# Fitting a nanobody to the pocket of FKBP1A

A tryptophan forms the floor of the pocket in FKBP1A, with aromatic and aliphatic side chains for walls and charged residues around the rim. This target is a peptidyl-prolyl cis-trans isomerase, well known for binding FK506 and rapamycin.

The target sequence: MGVQVETISPGDGRTFPKRGQTCVVHYTGMLEDGKKFDSSRDRNKPFKFTLGKQEVIRGWEEGVAQMSVGQRAKLIISSDYAYGATGHPGIIPPHATLVFDVELLKLE

The starting nanobody: EVQLVESGGGLVQPGRSLTLSCAASGFTFSDYLMGWYRQAPGKQRELVAAIGEDIIYYADSVKGRFTISRDNAKNSIYLQMNSLRPEDTALYYCAAVDFPRPEGYWGQGTQVTVSS

Predicted starting complex, target first:
């Protein structure tokens, strides 16, 4: 399964991203063992991407689309929806399952 | 447009030092995990060192000899390579990664050759 969305905190339950909208999020990216490899929260600067334009890995495209504004969720993403067999050697192993703690702050 | 331009490669004798530089443009530099990769003849590309906001990584083969640094004001990263060995011979690439994105950015590479 490509991406599993596990709610940490609920959103409004009614405002969901549509293709062409800009999603504004905070995230922390982790390997399956919990090791952090990146975080927008550490930068104190939200990350933005436009849904449907392949600006992010497929697990984010499909996972964030299922989130409503205000929701914080764990996205558990199989490697074929992330960085696949290549990974980023030294940081993301080949075939790695990734876990992203994502909070959908707003849509623009 | 995104550009990553490496410089500082060359031919040096074993035991000597080199400093590689990478100047970046076309993206918000401070948001990216920056790194140095290398590819030796007949080998796969490997991560040498990476630097993010709170993360510094070194491959085991270079720990204690190489130092990565970052100057956000100049949109640049550097790799100080000390105690160079023939096995450090490779084409060295600068890379920028923003992990939720599917692709990173890569430079053209600068050649480092360590030989008597």
């Amino acid at each position: 399964m490509g991406v599993q969305v596990e709610t940490i905190s609920p959103g409004d339950g009614r405002t969901f991203p549509k293709r062409g909208q800009t999603c504004v999020v905070h995230y922390t990216g982790m390997l399956e063992d919990g090791k952090k490899f990146d975080s927008s929260r550490d930068r104190n600067k939200p990350f933005k991407f436009t849904l449907g334009k392949q600006e992010v890995i497929r697990g984010w495209e499909e996972g964030v689309a299922q989130m409503s504004v205000g929701q914080r969720a764990k996205l558990i993403i199989s490697s074929d929806y992330a960085y696949g067999a290549t990974g980023h050697p030294g940081i993301i192993p080949p075939h790695a399952t990734l876990v992203f703690d994502v909070e959908l702050l707003k849509l623009e | 447009e995104v550009q990553l331009v490496e410089s500082g490669g060359g031919l040096v004798q074993p035991g000597r030092s080199l400093t590689l530089s990478c100047a970046a443009s076309g993206f918000t530099f401070s948001d990216y995990l920056m790194g140095w990769y290398r590819q030796a003849p007949g080998k796969q590309r490997e991560l040498v060192a990476a630097i993010g906001e709170d993360i510094i990584y070194y491959a085991d083969s270079v720990k204690g000899r190489f130092t990565i640094s970052r100057d956000n004001a100049k949109n640049s990263i550097y790799l100080q390579m000390n105690s160079l060995r023939p096995e450090d011979t490779a084409l060295y690439y600068c890379a920028a990664v923003d992990f939720p994105r599917p692709e990173g950015y890569w430079g053209q590479g600068t050649q480092v050759t360590v030989s008597s």

Each mutant below carries one replacement and is compared with the baseline, the best design up to that point. All structures and effects are computed rather than measured, with each effect reflecting how a prediction rates the interface. Residues are numbered sequentially along each chain, not by an antibody scheme.

## 1. What does Pro102Asn do in CDR3?

Predicted affinity is lower. The binder's Pro102 rests against the target's Val56, whereas the mutant cannot be placed reliably. Asparagine is more polar and flexible, so it may give up both a nonpolar contact and some loop stiffness.

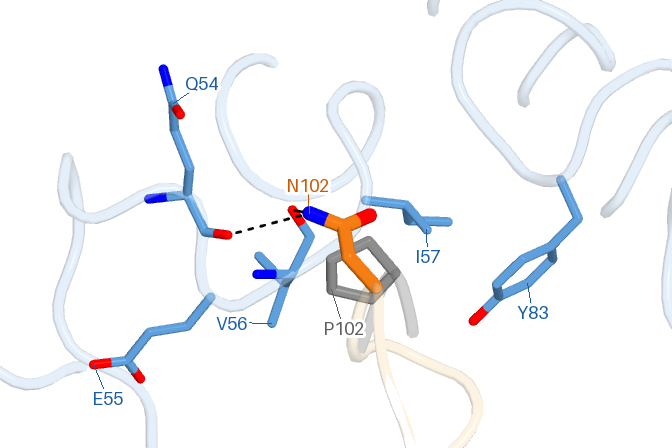
Pro102Asn near target Glu55, Val56 and Ile57, with the old side chain in gray, the new one in orange and target residues in blue. Dashes in these pictures mark polar contacts in a single prediction; some don't hold up in repeat predictions, and the text doesn't count them.

## 2. How does Pro100Phe fare in the pocket?

The predicted effect is strongly negative. Pro100 of CDR3 sits among target Tyr27, Phe47 and Trp60, and its backbone hydrogen-bonds to that of target Ile57. The mutant has no dependable pose, but a plausible reading is that phenylalanine, though hydrophobic, is the wrong shape for this spot.

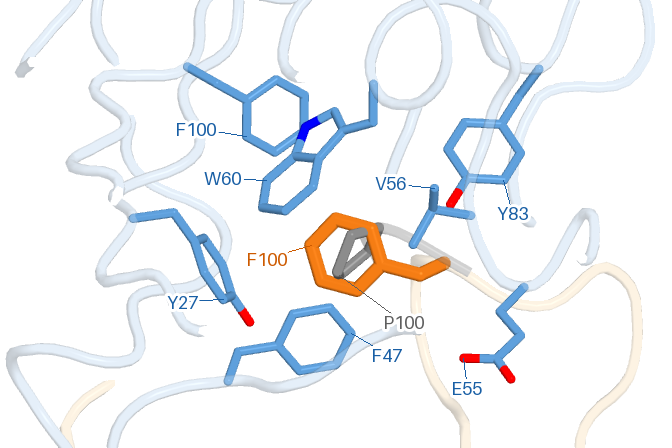
Pro100Phe among target Tyr27, Phe47 and Trp60.

## 3. What follows from Arg101Phe?

Predicted affinity is much lower. Arg101 in CDR3 lies against target Phe47 and makes a backbone hydrogen bond to target Tyr83. An aromatic ring could in principle pair with Phe47, yet no trustworthy binding geometry emerges.

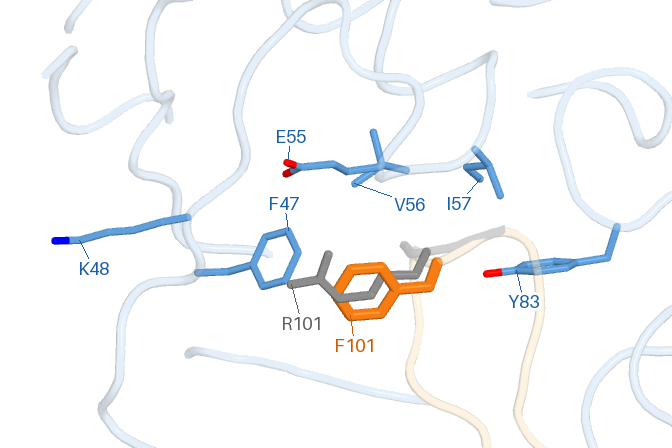
Arg101Phe beside target Phe47, Glu55 and Tyr83.

## 4. What about a small side chain, Arg101Ser?

The predicted effect is negative, and the mutant's placement is uncertain. Serine is probably too short to cover target Phe47 as arginine does, although it costs less than phenylalanine.

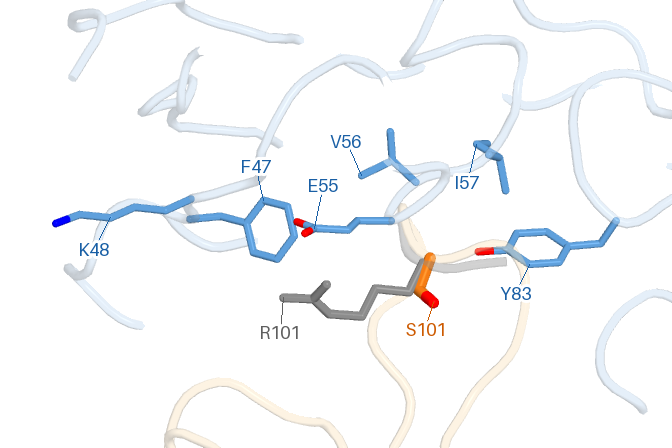
Arg101Ser with target Phe47, Lys48 and Tyr83.

## 5. How does Arg101Tyr compare?

This mutant has far lower predicted affinity than the baseline. No reliable pose shows what becomes of the contact with target Phe47. Both aromatics fare worse than serine, which suggests that rigid bulk is harder to accommodate here than a short side chain.

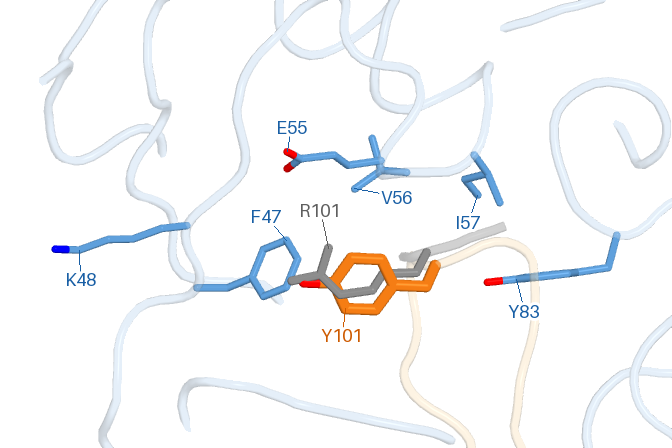
Arg101Tyr near target Phe47, Glu55 and Tyr83.

## 6. What happens with Pro102Tyr?

Predicted affinity comes out lower. Proline's contact with target Val56 gives way to an unresolved arrangement. Since asparagine and tyrosine both fall short, proline's compact ring and restricted backbone may be what this position needs.

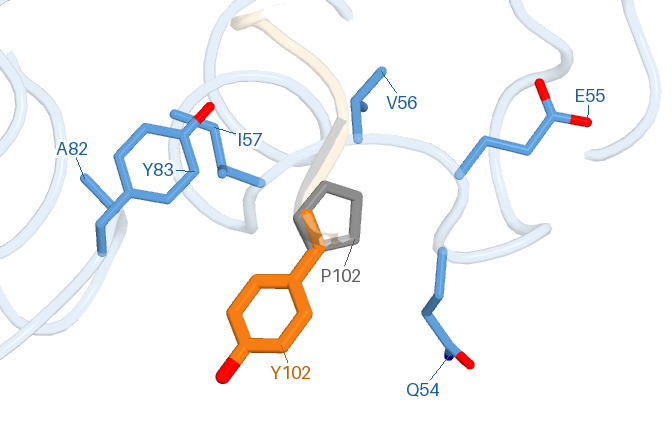
Pro102Tyr near target Val56, Ala82 and Tyr83.

## 7. What is the effect of Phe99Val?

The predicted effect is negative. Phe99 of CDR3 nestles among target Phe37, Asp38, Tyr83, His88, Ile91 and Ile92. Valine is also hydrophobic but probably cannot span so broad a patch, though the mutant's pose is too uncertain to confirm this.

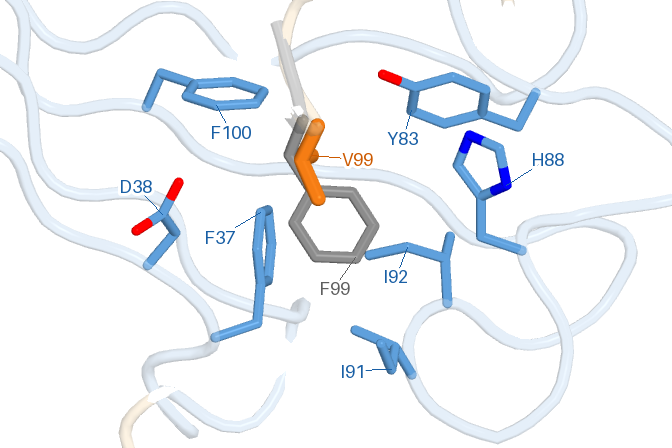
Phe99Val among target Phe37, Tyr83, His88 and Ile92.

## 8. And the opposite replacement nearby, Val97Phe?

Predicted affinity is higher, and Val97Phe joins the baseline. Both the old and new CDR3 side chains touch target His88. With the partner unchanged, the gain may come from an aromatic ring offering histidine a broader, flatter surface.

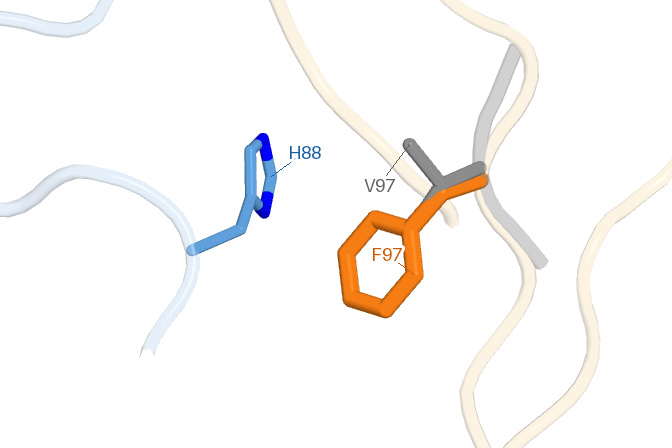
Val97Phe next to target His88.

## 9. How does the pocket respond to Pro100Ile?

The predicted effect is large and negative. In the new baseline, the binder's Pro100 touches target Tyr27, Phe47, Val56, Trp60 and Phe100, with backbone hydrogen bonds to target Ile57 and Tyr83. Isoleucine yields no convincing pose, suggesting that nonpolar character cannot stand in for proline's geometry.

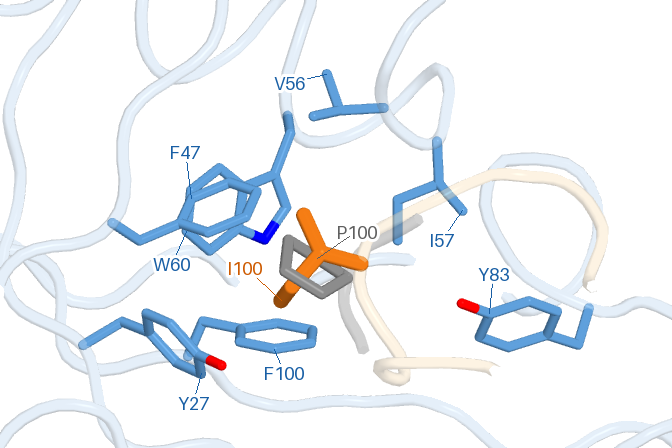
Pro100Ile among target Tyr27, Val56, Trp60 and Phe100.

## 10. What changes with Phe99His?

Predicted affinity is lower. Histidine keeps phenylalanine's packing against target Phe37, Asp38, Tyr83 and Ile92, but loses Ile91 and trades packing on His88 for a hydrogen bond. Its backbone adds a hydrogen bond to target Asp38, and binder Glu53 picks up target Asp42. These additions apparently do not repay the lost hydrophobic contact.

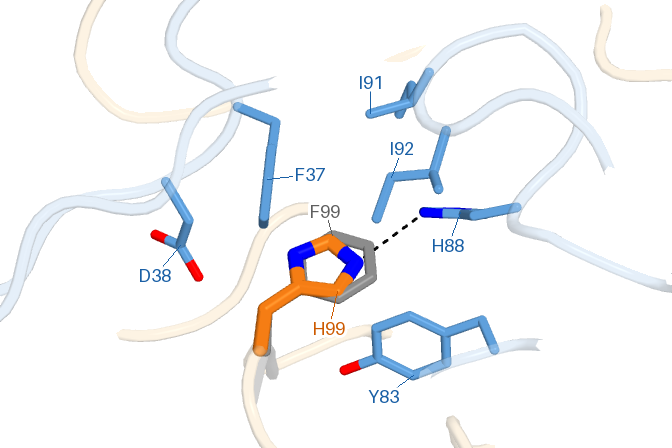
Phe99His with target Asp38, His88 and Ile91.

## 11. Where does Phe99Asn land?

It lands far lower in predicted affinity, with no settled pose. Asparagine is small and polar, and presumably leaves bare the surface that phenylalanine covers on target Phe37, Ile91 and Ile92.

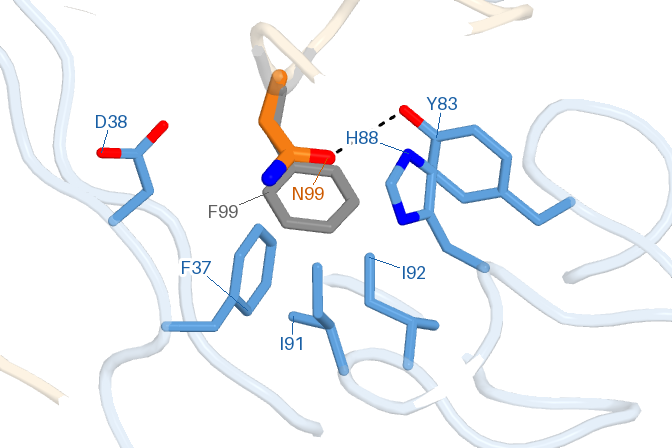
Phe99Asn among target Phe37, Ile91 and Ile92.

## 12. What does a longer side chain do in Phe99Arg?

The predicted effect is strongly negative. The mutant cannot be positioned with confidence, but arginine would bring a charge into a largely nonpolar patch. Valine and histidine cost less, perhaps because each retains something of phenylalanine: hydrophobicity in one case, a flat ring in the other.

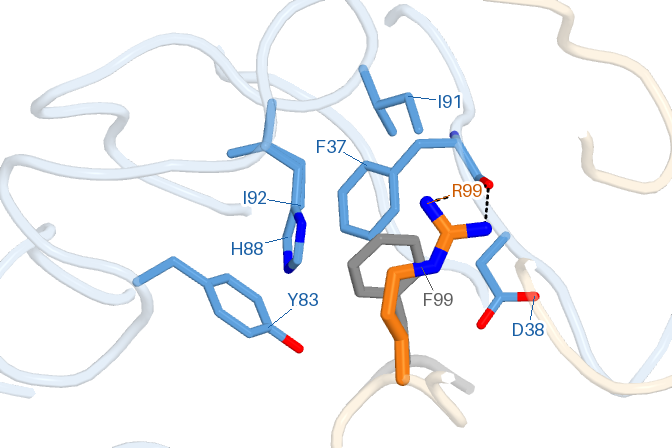
Phe99Arg near target Phe37, Asp38 and Tyr83.

## 13. What comes of Pro100Ser?

Much lower predicted affinity results, and the binding geometry is unclear. Serine is unlikely to crowd the pocket, so the probable costs are a looser backbone and a hydroxyl where proline presents nonpolar carbons to target Trp60.

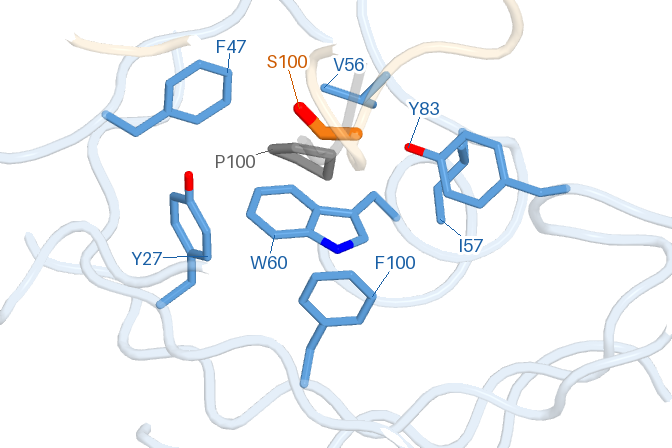
Pro100Ser among target Tyr27, Phe47 and Trp60.

## 14. What does removing a charge with Asp98Gln do?

The predicted effect is positive, so the baseline takes on Asp98Gln. Asp98 in CDR3 sits close to the target's Asp38, another negative charge. Neutral glutamine removes that pairing and leans on target Phe47, and either change could contribute to the gain.

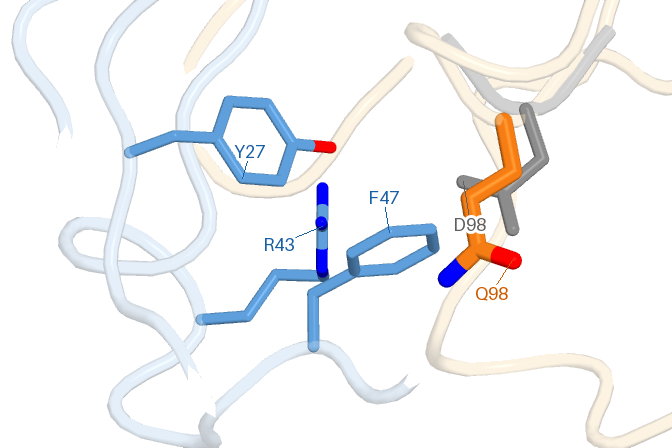
Asp98Gln with target Tyr27, Arg43 and Phe47.

## 15. What does reversing a charge with Asp54Lys do?

Predicted affinity is higher, and Asp54Lys is carried forward. Asp54 in CDR2 lies near the like-charged target Asp42, while lysine packs against it. Relief of repulsion is a likely explanation, although no salt bridge appears.

Contacts also form elsewhere and may share the credit. Binder Asp31 makes a backbone hydrogen bond to target Arg43, binder Tyr37 hydrogen-bonds to the backbone of target Pro89, and binder Tyr57 reaches target Lys35.

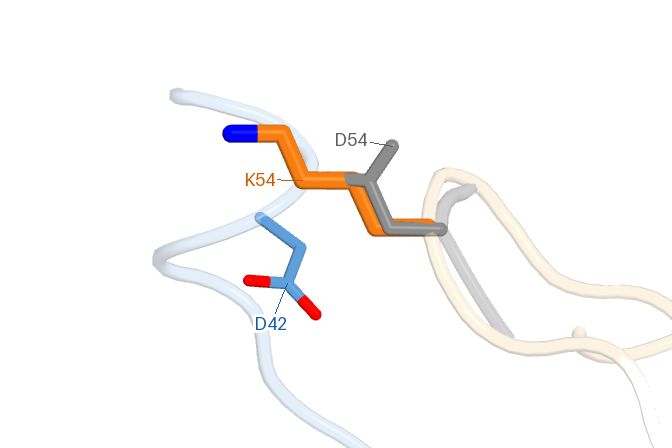
Asp54Lys beside target Asp42.

## 16. How does Pro100Gly behave?

Predicted affinity is far lower. Glycine preserves the backbone hydrogen bond to target Ile57 and adds one to Tyr83, but the packing against target Tyr27, Phe47, Val56 and Trp60 disappears. Elsewhere, binder Arg101 gains a hydrogen bond to the backbone of target Lys48, and binder Tyr57 leaves target Lys35. Hydrogen bonds seem unable to make up for an emptied pocket and a more flexible loop.

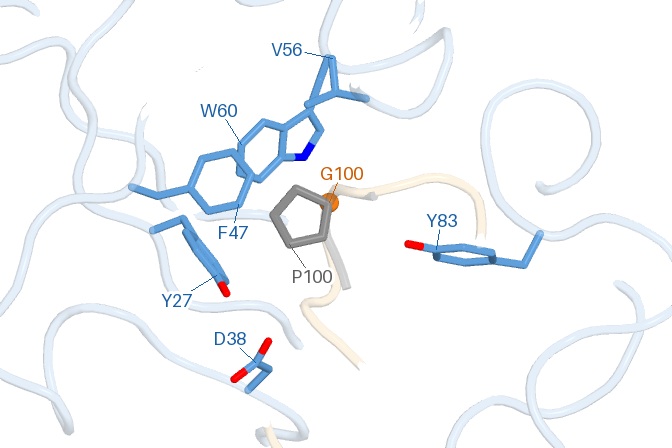
Pro100Gly among target Tyr27, Phe47, Val56 and Trp60.

## 17. What happens in CDR1 with Leu33Gly?

The predicted effect is negative. Leu33 only grazes target Phe37 and Ile91, and glycine makes no consistent contact. Binder Phe97 now reaches target Ile91, while binder Asp31 loses its backbone hydrogen bond to target Arg43. Leucine's light contact hardly explains the result, so it may also support the neighbouring loops.

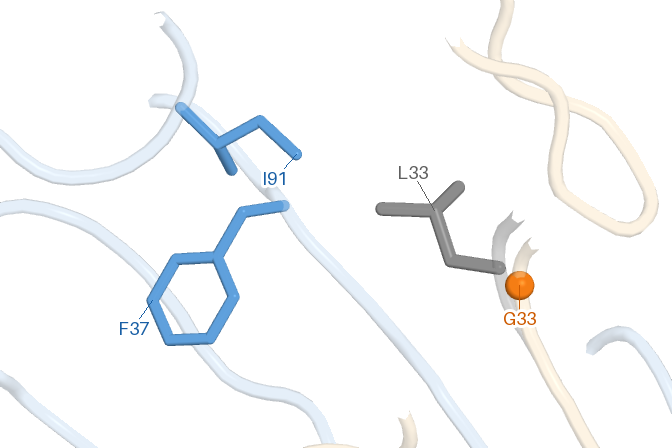
Leu33Gly near target Phe37 and Ile91.

## 18. How does Tyr57Ile play out in CDR2?

The predicted effect is positive, and Tyr57Ile enters the baseline. Tyrosine lies against target Lys35 and Ile91 and hydrogen-bonds to the backbone of target Lys36, whereas isoleucine merely brushes target Gly90 and Ile91. These reduced contacts do not account for the improvement.

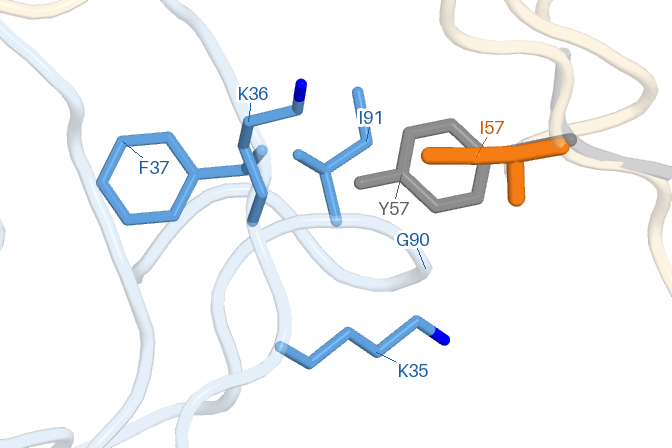
Tyr57Ile with target Lys35, Lys36, Gly90 and Ile91.

## 19. What does Ile55Arg do in the same loop?

Predicted affinity is lower. The binder's Ile55 fits against target Lys36, Phe37 and Asp38, while arginine only skims Lys36 and Phe37 and forms no salt bridge with Asp38. Binder Asp31 also loses its backbone hydrogen bond to target Arg43, and binder Leu47 parts from target Ile91. A compact hydrophobic side chain appears to suit this surface better.

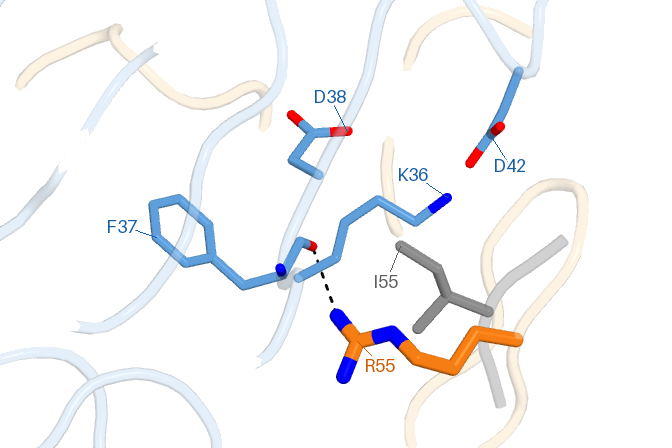
Ile55Arg beside target Lys36, Phe37 and Asp38.

## What FKBP1A wants from a binder

The best design of the series is Asp54Lys/Tyr57Ile/Val97Phe/Asp98Gln, with a confidently modelled interface and far higher predicted affinity than the start.

Its sequence: EVQLVESGGGLVQPGRSLTLSCAASGFTFSDYLMGWYRQAPGKQRELVAAIGEKIIIYADSVKGRFTISRDNAKNSIYLQMNSLRPEDTALYYCAAFQFPRPEGYWGQGTQVTVSS

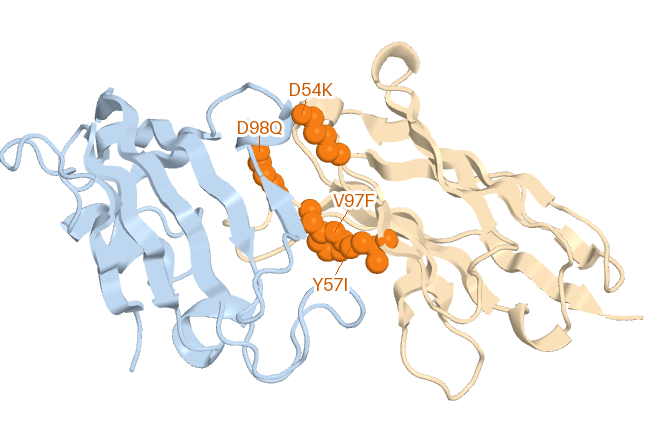
The whole final complex, with the target in pale blue, the binder in pale orange and side chains that differ from the start as orange spheres.

The predictions favor an interface built around CDR3. Proline at binder position 100 fills the pocket above target Trp60, and phenylalanine at 99 covers the adjoining hydrophobic patch. On either side, the preferred binder residues are an aromatic Phe97 against target His88, a neutral Gln98 and a long, flexible Arg101 against target Phe47, and a compact Pro102 against target Val56.

Around the rim, they favor lysine at binder position 54 beside target Asp42 and isoleucine at 55 against target Phe37. Binder Leu33 and Ile57 are also preferred, for less clear reasons. Binder Asp31 forms a modelled salt bridge with target Lys45, although no mutant tests its worth.

The predictions argue against acidic side chains next to target Asp38 or Asp42, and against arginine at binder position 55. The heaviest predicted penalties come from phenylalanine or tyrosine at binder position 101, asparagine or arginine at 99, and every replacement tried for Pro100.